The surface this binder covers is a patch of strands and loops, rich in aromatic and aliphatic side chains, with a few acidic residues alongside. It belongs to a Geothrix protein annotated as containing the C-terminal domain of an extracellular endo-alpha-(1->5)-L-arabinanase.

Target sequence: MLKTYRPFVMIACVLASAPCLLADDAATATGLVGTWEGKWEFADLSGKLVVKIASASGDTLKGESTWYGTAVGDFQDTFTKAKVKGREVKFPEPTMDFEVTLSEDGSTMVGTWTSPVATGKVTLARKK

The starting design is a 63-residue minibinder that meets this patch with two helices: SKEEAETILKALGRLRERVKRIRRENAGLSEAAIQALVDKAEAEFLENFPRDFEEELARARAQ

The predicted pose of the binder on its target:
């Protein structure tokens, strides 16, 4: 494979330069490294959410999320295979889908957490 | 309602702890085998949730 399998795409859209799509996701993933802070919401409940993205490898991310003030207290999850596709980021969680979309300027991620019986919102901003 | 939302989050918290326990207690199995156990736990949670939610909500409202 390919580490640097990157096809050079330097010409007409007919070539569609598709090989760059994976490299674009890798560049996006690398740019996400850092600490993101914000909140989770469900109905009129909310709490602090911190996502620390420790490293990126290709289109995958490693790090941890910390969910504060839930009905069962604070909890933390570690992820090793969060995935980037375009501006979407999907984090594996034990019992829910946690997915966000990165803003065009790269400063925020907004999305949802979805469980078997509930859906809520997530808003994150890049921590300086 | 707030009580309904809290009741749902508590149930999800219990499911989360059960899933973590399954993974911890079965760490020697393949990921596929562990995932099958997790899927079964989630299926049981879903099957029982309507009844369990109503019972838990009633208890919360009765204090």
């Amino acid at each position: 494979m390919l580490k640097t399998y990157r096809p050079f795409v330097m010409i007409a859209c007919v070539l569609a330069s598709a090989p760059c799509l994976l490299a674009d996701d890798a560049a996006t993933a690398t740019g996400l490294v850092g600490t993101w802070e914000g909140k989770w919401e469900f109905a009129d409940l909310s709490g602090k959410l911190v996502v620390k993205i420790a490293s990126a490898s290709g289109d995958t991310l490693k790090g941890e999320s910390t969910w504060y003030g839930t009905a069962v207290g604070d909890f933390q999850d570690t992820f090793t295979k969060a995935k980037v596709k375009g501006r979407e980021v999907k984090f594996p969680e034990p019992t829910m889908d946690f997915e966000v979309t990165l803003s065009e300027d790269g400063s925020t991620m907004v999305g949802t957490w979805t469980s078997p019986v509930a859906t809520g919102k997530v808003t994150l901003a890049r921590k300086k | 309602s707030k009580e309904e939302a809290e009741t749902i989050l508590k149930a999800l918290g219990r499911l989360r702890e059960r899933v973590k326990r399954i993974r911890r207690e079965n760490a020697g199995l393949s990921e596929a085998a562990i995932q099958a156990l997790v899927d079964k736990a989630e299926a049981e949670f879903l099957e029982n949730f309507p009844r369990d939610f109503e019972e838990e909500l009633a208890r919360a409202r009765a204090q």

Every structure and binding outcome here is computed, and none has been measured.

The first trial puts isoleucine in place of Ala5, which rests on the target's Phe42 and Leu45, and leucine in place of Phe49, which lies against target Val117. Against the running best, still the starting design, the pair is predicted to make a far poorer binder. No reliable pose emerges. The branched isoleucine may crowd a tight spot, or leucine may cover the valine less well.

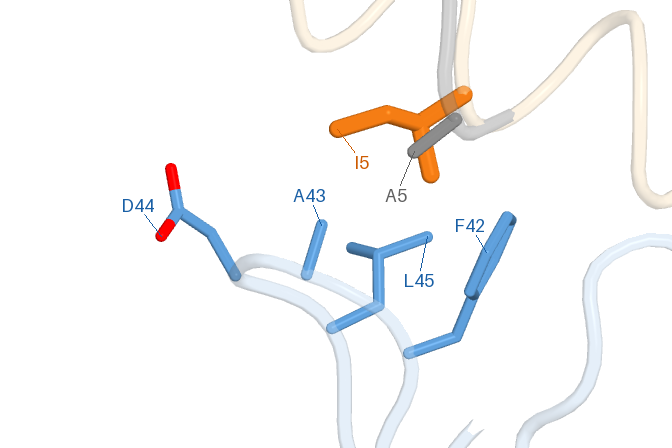
Isoleucine in place of Ala5 near Phe42 and Leu45, with the old side chain gray, the new one orange and target residues blue. Each close-up shows one of several predicted models, with close polar atoms joined by dashes; a bond that most other predictions lack is treated as absent in the text.

The second trial has arginine in place of that same Ala5, and leucine in place of Arg16, which touches the target's Phe75, hydrogen-bonds to the Gln76 backbone and pairs with Asp77. The result is a large predicted loss, again without a trustworthy pose. Leucine cannot make those polar bonds, and arginine may be too bulky for position 5.

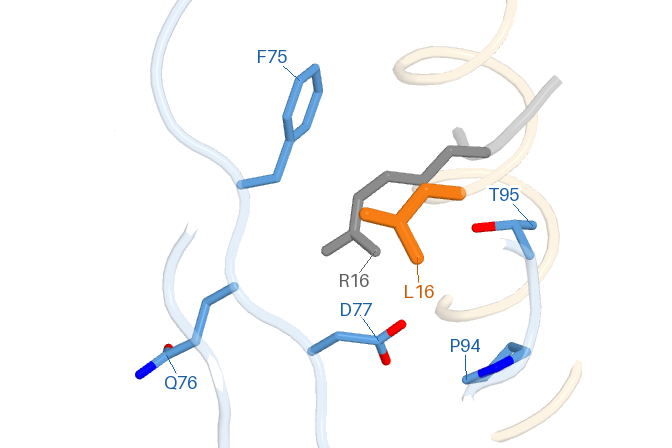
Leucine in place of Arg16, with target Phe75, Gln76 and Asp77.

Next comes phenylalanine in place of Ile8, which contacts target Phe42, with tyrosine in place of the binder's Glu42, which only grazes target Pro94 and Thr95. So edited, the binder is expected to bind much less strongly. Its placement is uncertain, so crowding by either ring is only a guess.

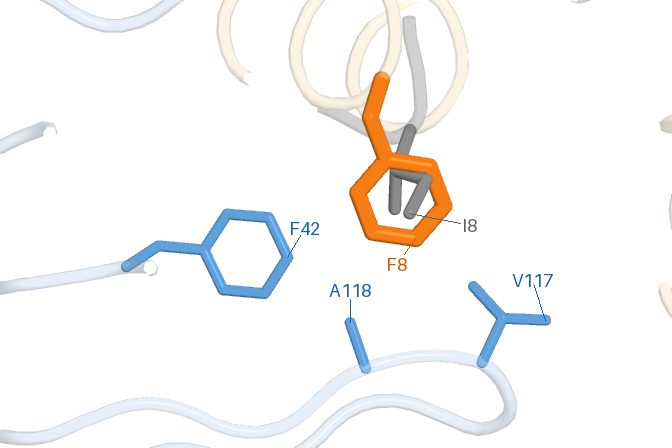
Phenylalanine in place of Ile8, with target Phe42, Val117 and Ala118.

The fourth trial puts glycine in place of Glu6, which leans on target Leu45, and alanine in place of Leu9, which nestles among the target's Trp40, Phe42, Leu45, Ala71 and Trp113. The modelled bond is far weaker than in the running best, and no dependable pose is found. Alanine would leave that hydrophobic pocket underfilled, and glycine may loosen the helix.

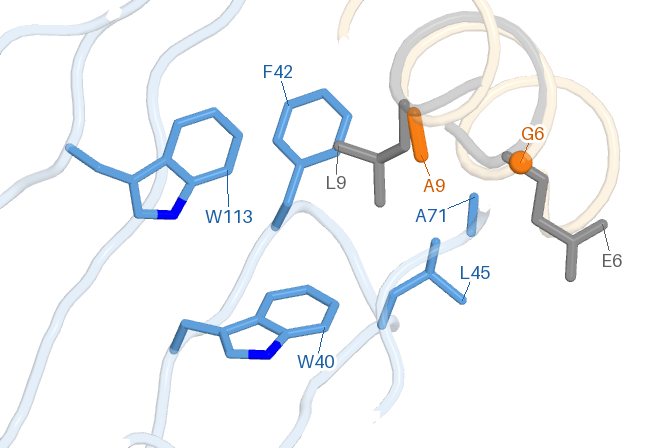
Alanine in place of Leu9 and glycine in place of Glu6, laid onto the earlier pose beside target Trp40, Phe42, Leu45 and Trp113.

With glutamine in place of Glu42, beside target Pro94 and Thr95, and methionine in place of Phe49, on target Val117, the binder is predicted to bind less avidly. Both new residues keep the old partners, so the contacts leave this loss unexplained.

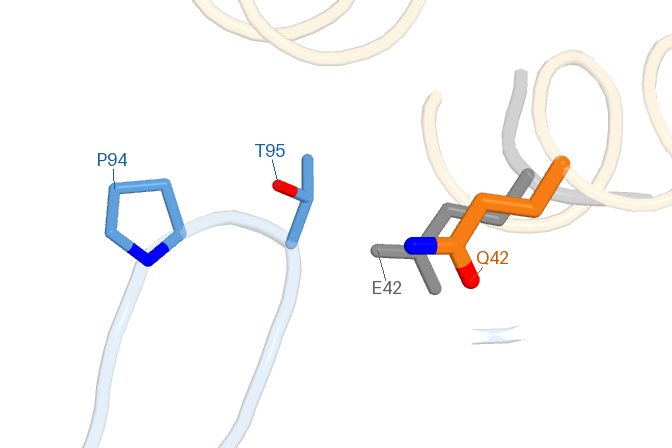
Glutamine in place of Glu42, with target Pro94 and Thr95.

The sixth trial has threonine in place of Leu15 and glutamate in place of Leu46, leucines that rest on the target's Thr95 and Pro116 respectively. This is predicted to make a poorer binder. Both contacts survive, and the binder's Leu12 now reaches target Trp113, but polar side chains probably cover these loops less favorably.

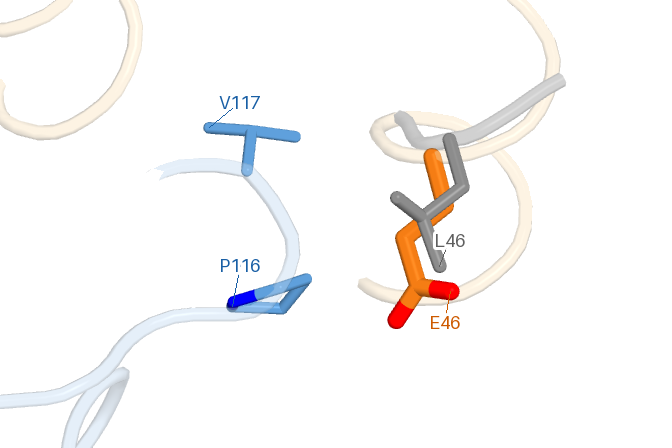
Glutamate in place of Leu46, with target Pro116 and Val117.

Tryptophan in place of Glu6, on target Leu45, then comes with valine in place of Leu9, in the pocket. The computed result is a loss relative to the running best. Trp6 spreads onto the target's Thr70 and Ala71, and Leu12 again reaches Trp113, but Val9 gives up Trp40, Leu45 and Trp113. As with alanine, a shorter side chain may fail to fill the pocket.

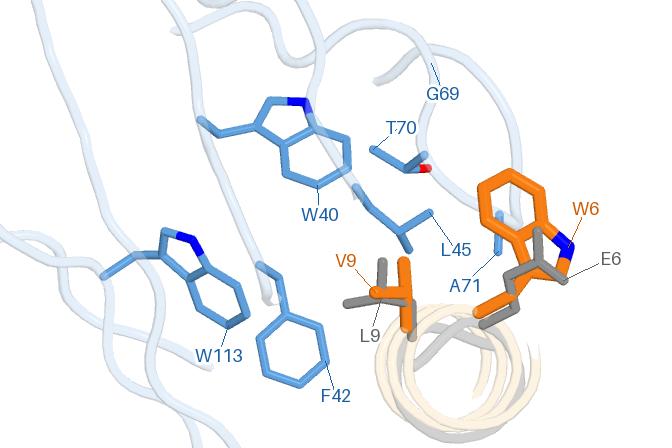
Valine in place of Leu9 and tryptophan in place of Glu6, with target Trp40, Phe42, Leu45, Ala71 and Trp113.

The eighth trial puts alanine in place of Lys10, which touches target Ala71, and phenylalanine in place of Leu15, on target Thr95. This binder is expected to bind about as strongly as the running best. Ala10 only brushes the target, Phe15 keeps Thr95, and the binder's Glu42 gains target Pro116. The lysine seems dispensable and the ring tolerated, unless their effects cancel.

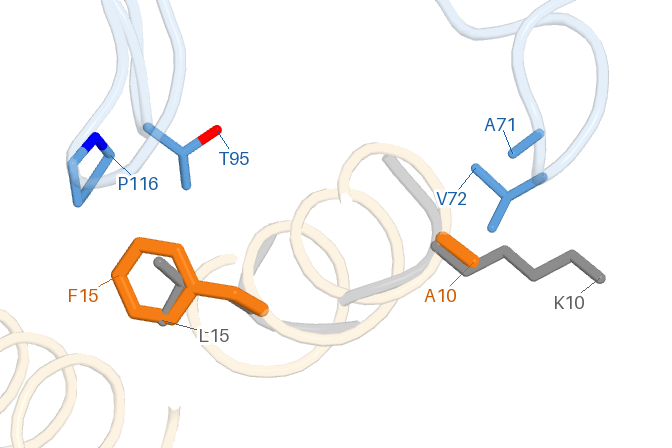
Phenylalanine in place of Leu15 and alanine in place of Lys10, with target Ala71, Val72, Thr95 and Pro116.

Now take arginine in place of Lys2, on target Leu45, and phenylalanine in place of Arg16, the partner of target Asp77. The predicted bond is weaker. Arg2 keeps Leu45, while Phe16 lies against the target's Phe75, Thr95 and Met96 without any polar bond. Leu9 also loses target Trp113, and Leu15 loses Thr95. Extra packing apparently does not repay these losses.

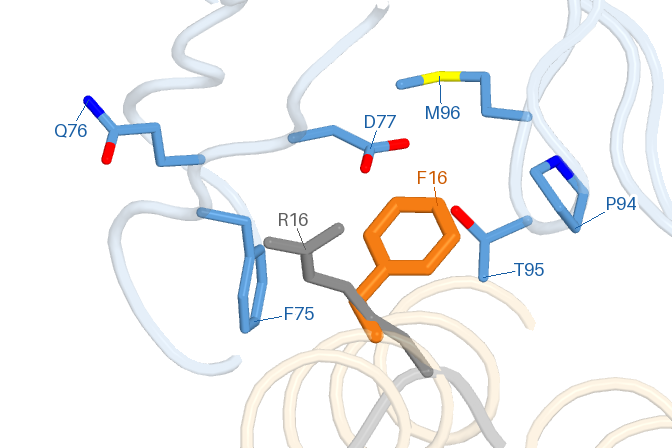
Phenylalanine in place of Arg16, with target Phe75, Asp77, Thr95 and Met96.

The tenth trial has phenylalanine in place of Leu12, which contacts the target's Ser115 and Val117, and lysine in place of the lightly engaged Glu42. The model has it binding less avidly. Phe12 trades Val117 for Thr95 and Met96, Lys42 hydrogen-bonds to the target's Pro94 backbone, and Leu15 shifts from Thr95 to Pro116. The rearranged interface may fit less well, though neither replacement can be singled out.

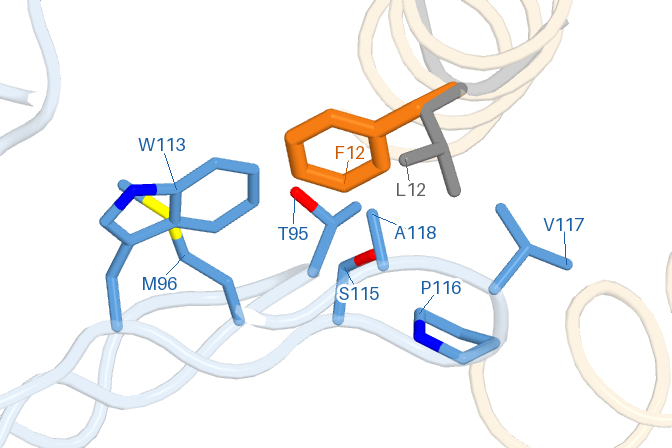
Phenylalanine in place of Leu12, with target Thr95, Met96, Ser115 and Val117.

Asparagine in place of Arg16, facing target Asp77, together with isoleucine in place of Phe49, on target Val117, is predicted to make a far poorer binder. The complex cannot be placed with confidence. Asparagine is short and uncharged, and isoleucine lacks the ring's breadth, so two separate footholds may be weakened.

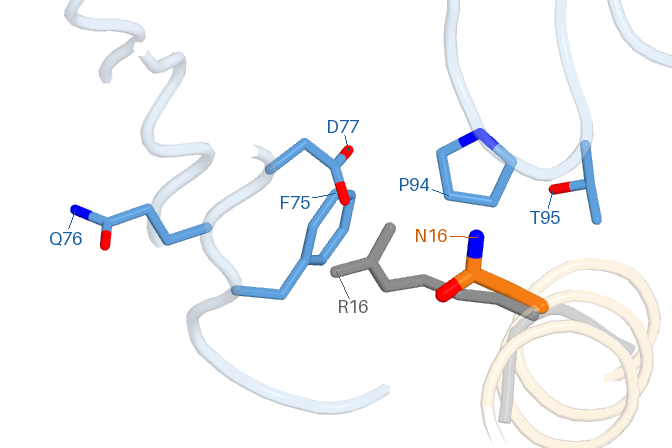
Asparagine in place of Arg16, laid onto the earlier pose beside target Phe75, Gln76 and Asp77.

The twelfth trial puts threonine in place of Ile8, on target Phe42, and glutamine in place of the salt-bridging Arg16. The prediction is a loss. Thr8 keeps its partner and Gln16 touches the target's Phe75 and Thr95, but the bonds to Gln76 and Asp77 vanish, and Leu9 slips off Trp113. The missing charge and reduced hydrophobic surface could both contribute.

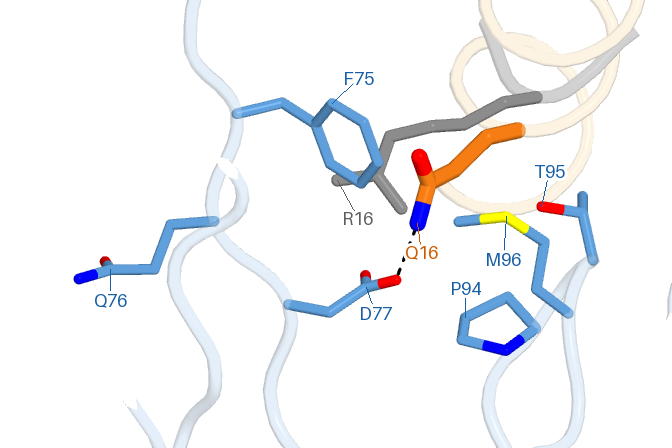
Glutamine in place of Arg16, with target Phe75, Gln76, Asp77 and Thr95.

Next is phenylalanine in place of Gly13, which scarcely meets target Val72, and leucine in place of Glu17, which has no steady partner. This binder is expected to bind more strongly, and it becomes the running best. Phe13 settles against the target's Trp67, Thr70, Val72 and Phe75, and Leu17, a helical turn along, covers Val72 and Phe75. Together they probably bury hydrophobic surface that had gone underused. Leu12 gains target Trp113, while Arg16 leaves Gln76 and Asp77 to touch Met96 and pair with Glu93.

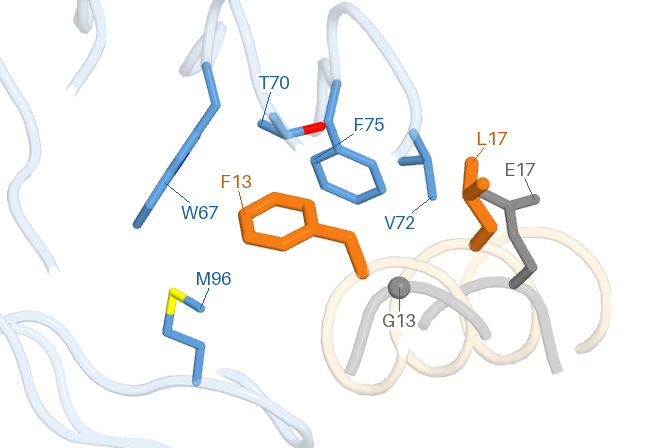
Phenylalanine in place of Gly13 and leucine in place of Glu17, with target Trp67, Thr70, Val72 and Phe75.

On that background, the fourteenth trial has glutamine in place of Arg16, now paired with target Glu93, and aspartate in place of Glu42, now hydrogen-bonded to the target's Thr95 backbone. The modelled bond is weaker. Gln16 hydrogen-bonds to Thr95 but forfeits the salt bridge, and the shorter Asp42 hardly reaches the loop. Either loss could be responsible.

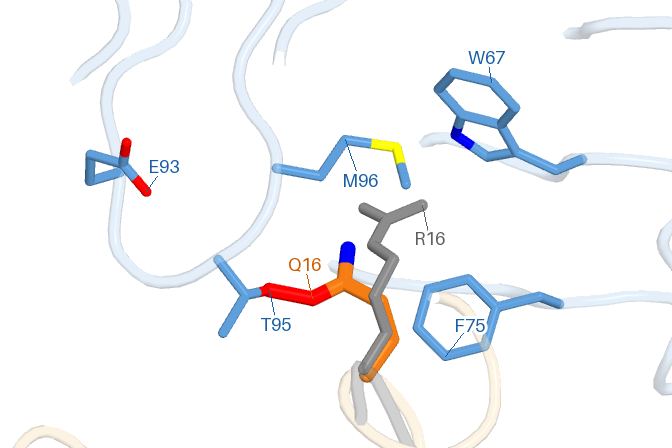
Glutamine in place of Arg16, with target Phe75, Glu93, Thr95 and Met96.

With isoleucine in place of Glu3, which makes no lasting target contact, and tyrosine in place of Leu15, on target Thr95, the binder is predicted to bind more avidly. Both replacements are carried forward. Ile3 stays clear of the target, while Tyr15 spans Thr95 and Pro116. Arg16 gains a hydrogen bond to Thr95, and Glu42 stops packing there. A ring against proline is a plausible source of the gain, though phenylalanine at 15 brought none in its earlier pairing and Ile3 could act indirectly.

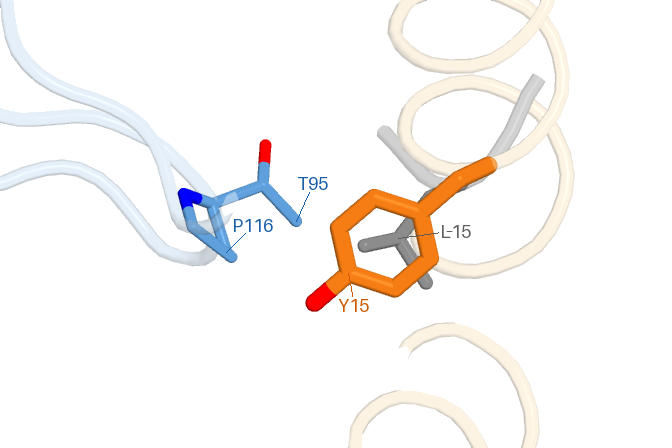
Tyrosine in place of Leu15, with target Thr95 and Pro116.

The sixteenth trial combines arginine in place of Lys2, on target Leu45, with phenylalanine in place of Leu12, on the target's Trp113, Ser115 and Val117. Predicted binding is about unchanged, so the running best stays. Arg2 adds a salt bridge to target Asp44, and Phe12 adds Thr95 and Met96. Why these extra contacts bring no gain is unclear.

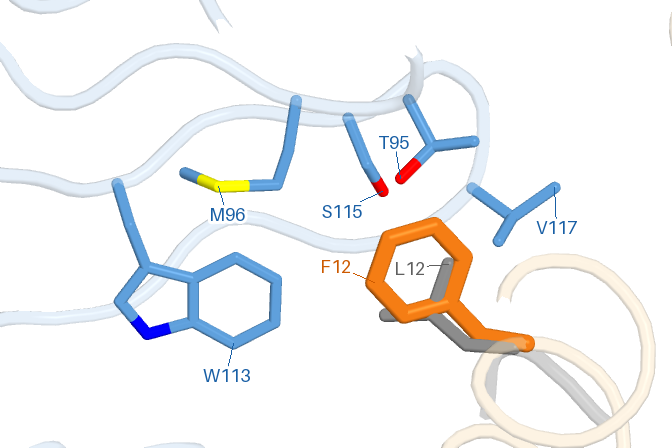
Phenylalanine in place of Leu12, with target Thr95, Met96, Trp113, Ser115 and Val117.

The overall best thus carries Ile3, Phe13, Tyr15 and Leu17. It has a confidently modelled interface and is predicted to bind far better than the starting design.

Final sequence: SKIEAETILKALFRYRLRVKRIRRENAGLSEAAIQALVDKAEAEFLENFPRDFEEELARARAQ

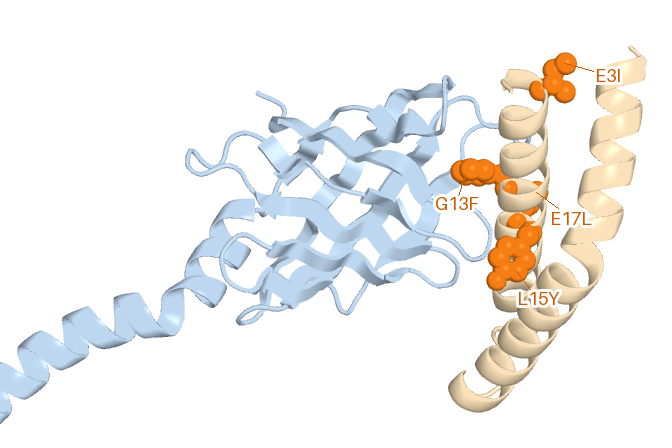
The whole final complex, with the target pale blue, the binder pale orange and the side chains that differ from the start as orange spheres.

The predictions favor a first helix with a broad hydrophobic face: Leu9 filling the pocket at the target's Trp40, Phe42, Leu45 and Trp113, flanked by a small Ala5, Ile8 and Leu12; Phe13 and Leu17 over target Val72 and Phe75; and Tyr15 across target Thr95 and Pro116. They favor arginine at 16, long and charged enough to pair with both Asp77 and Glu93 of the target in the final model. On the second helix, Phe45, Leu46 and Phe49 cover target Pro116 and Val117.

Since the replacements all came in pairs, the cautions are inferences. The predictions argue against shrinking Leu9, enlarging Ala5, removing the charge at 16 or the ring at 49, and putting polar side chains at 8, 15 or 46. Added contacts alone do not ensure stronger predicted binding. The gains come where nonpolar surface on the target is newly covered while the pocket leucine and the arginine are kept.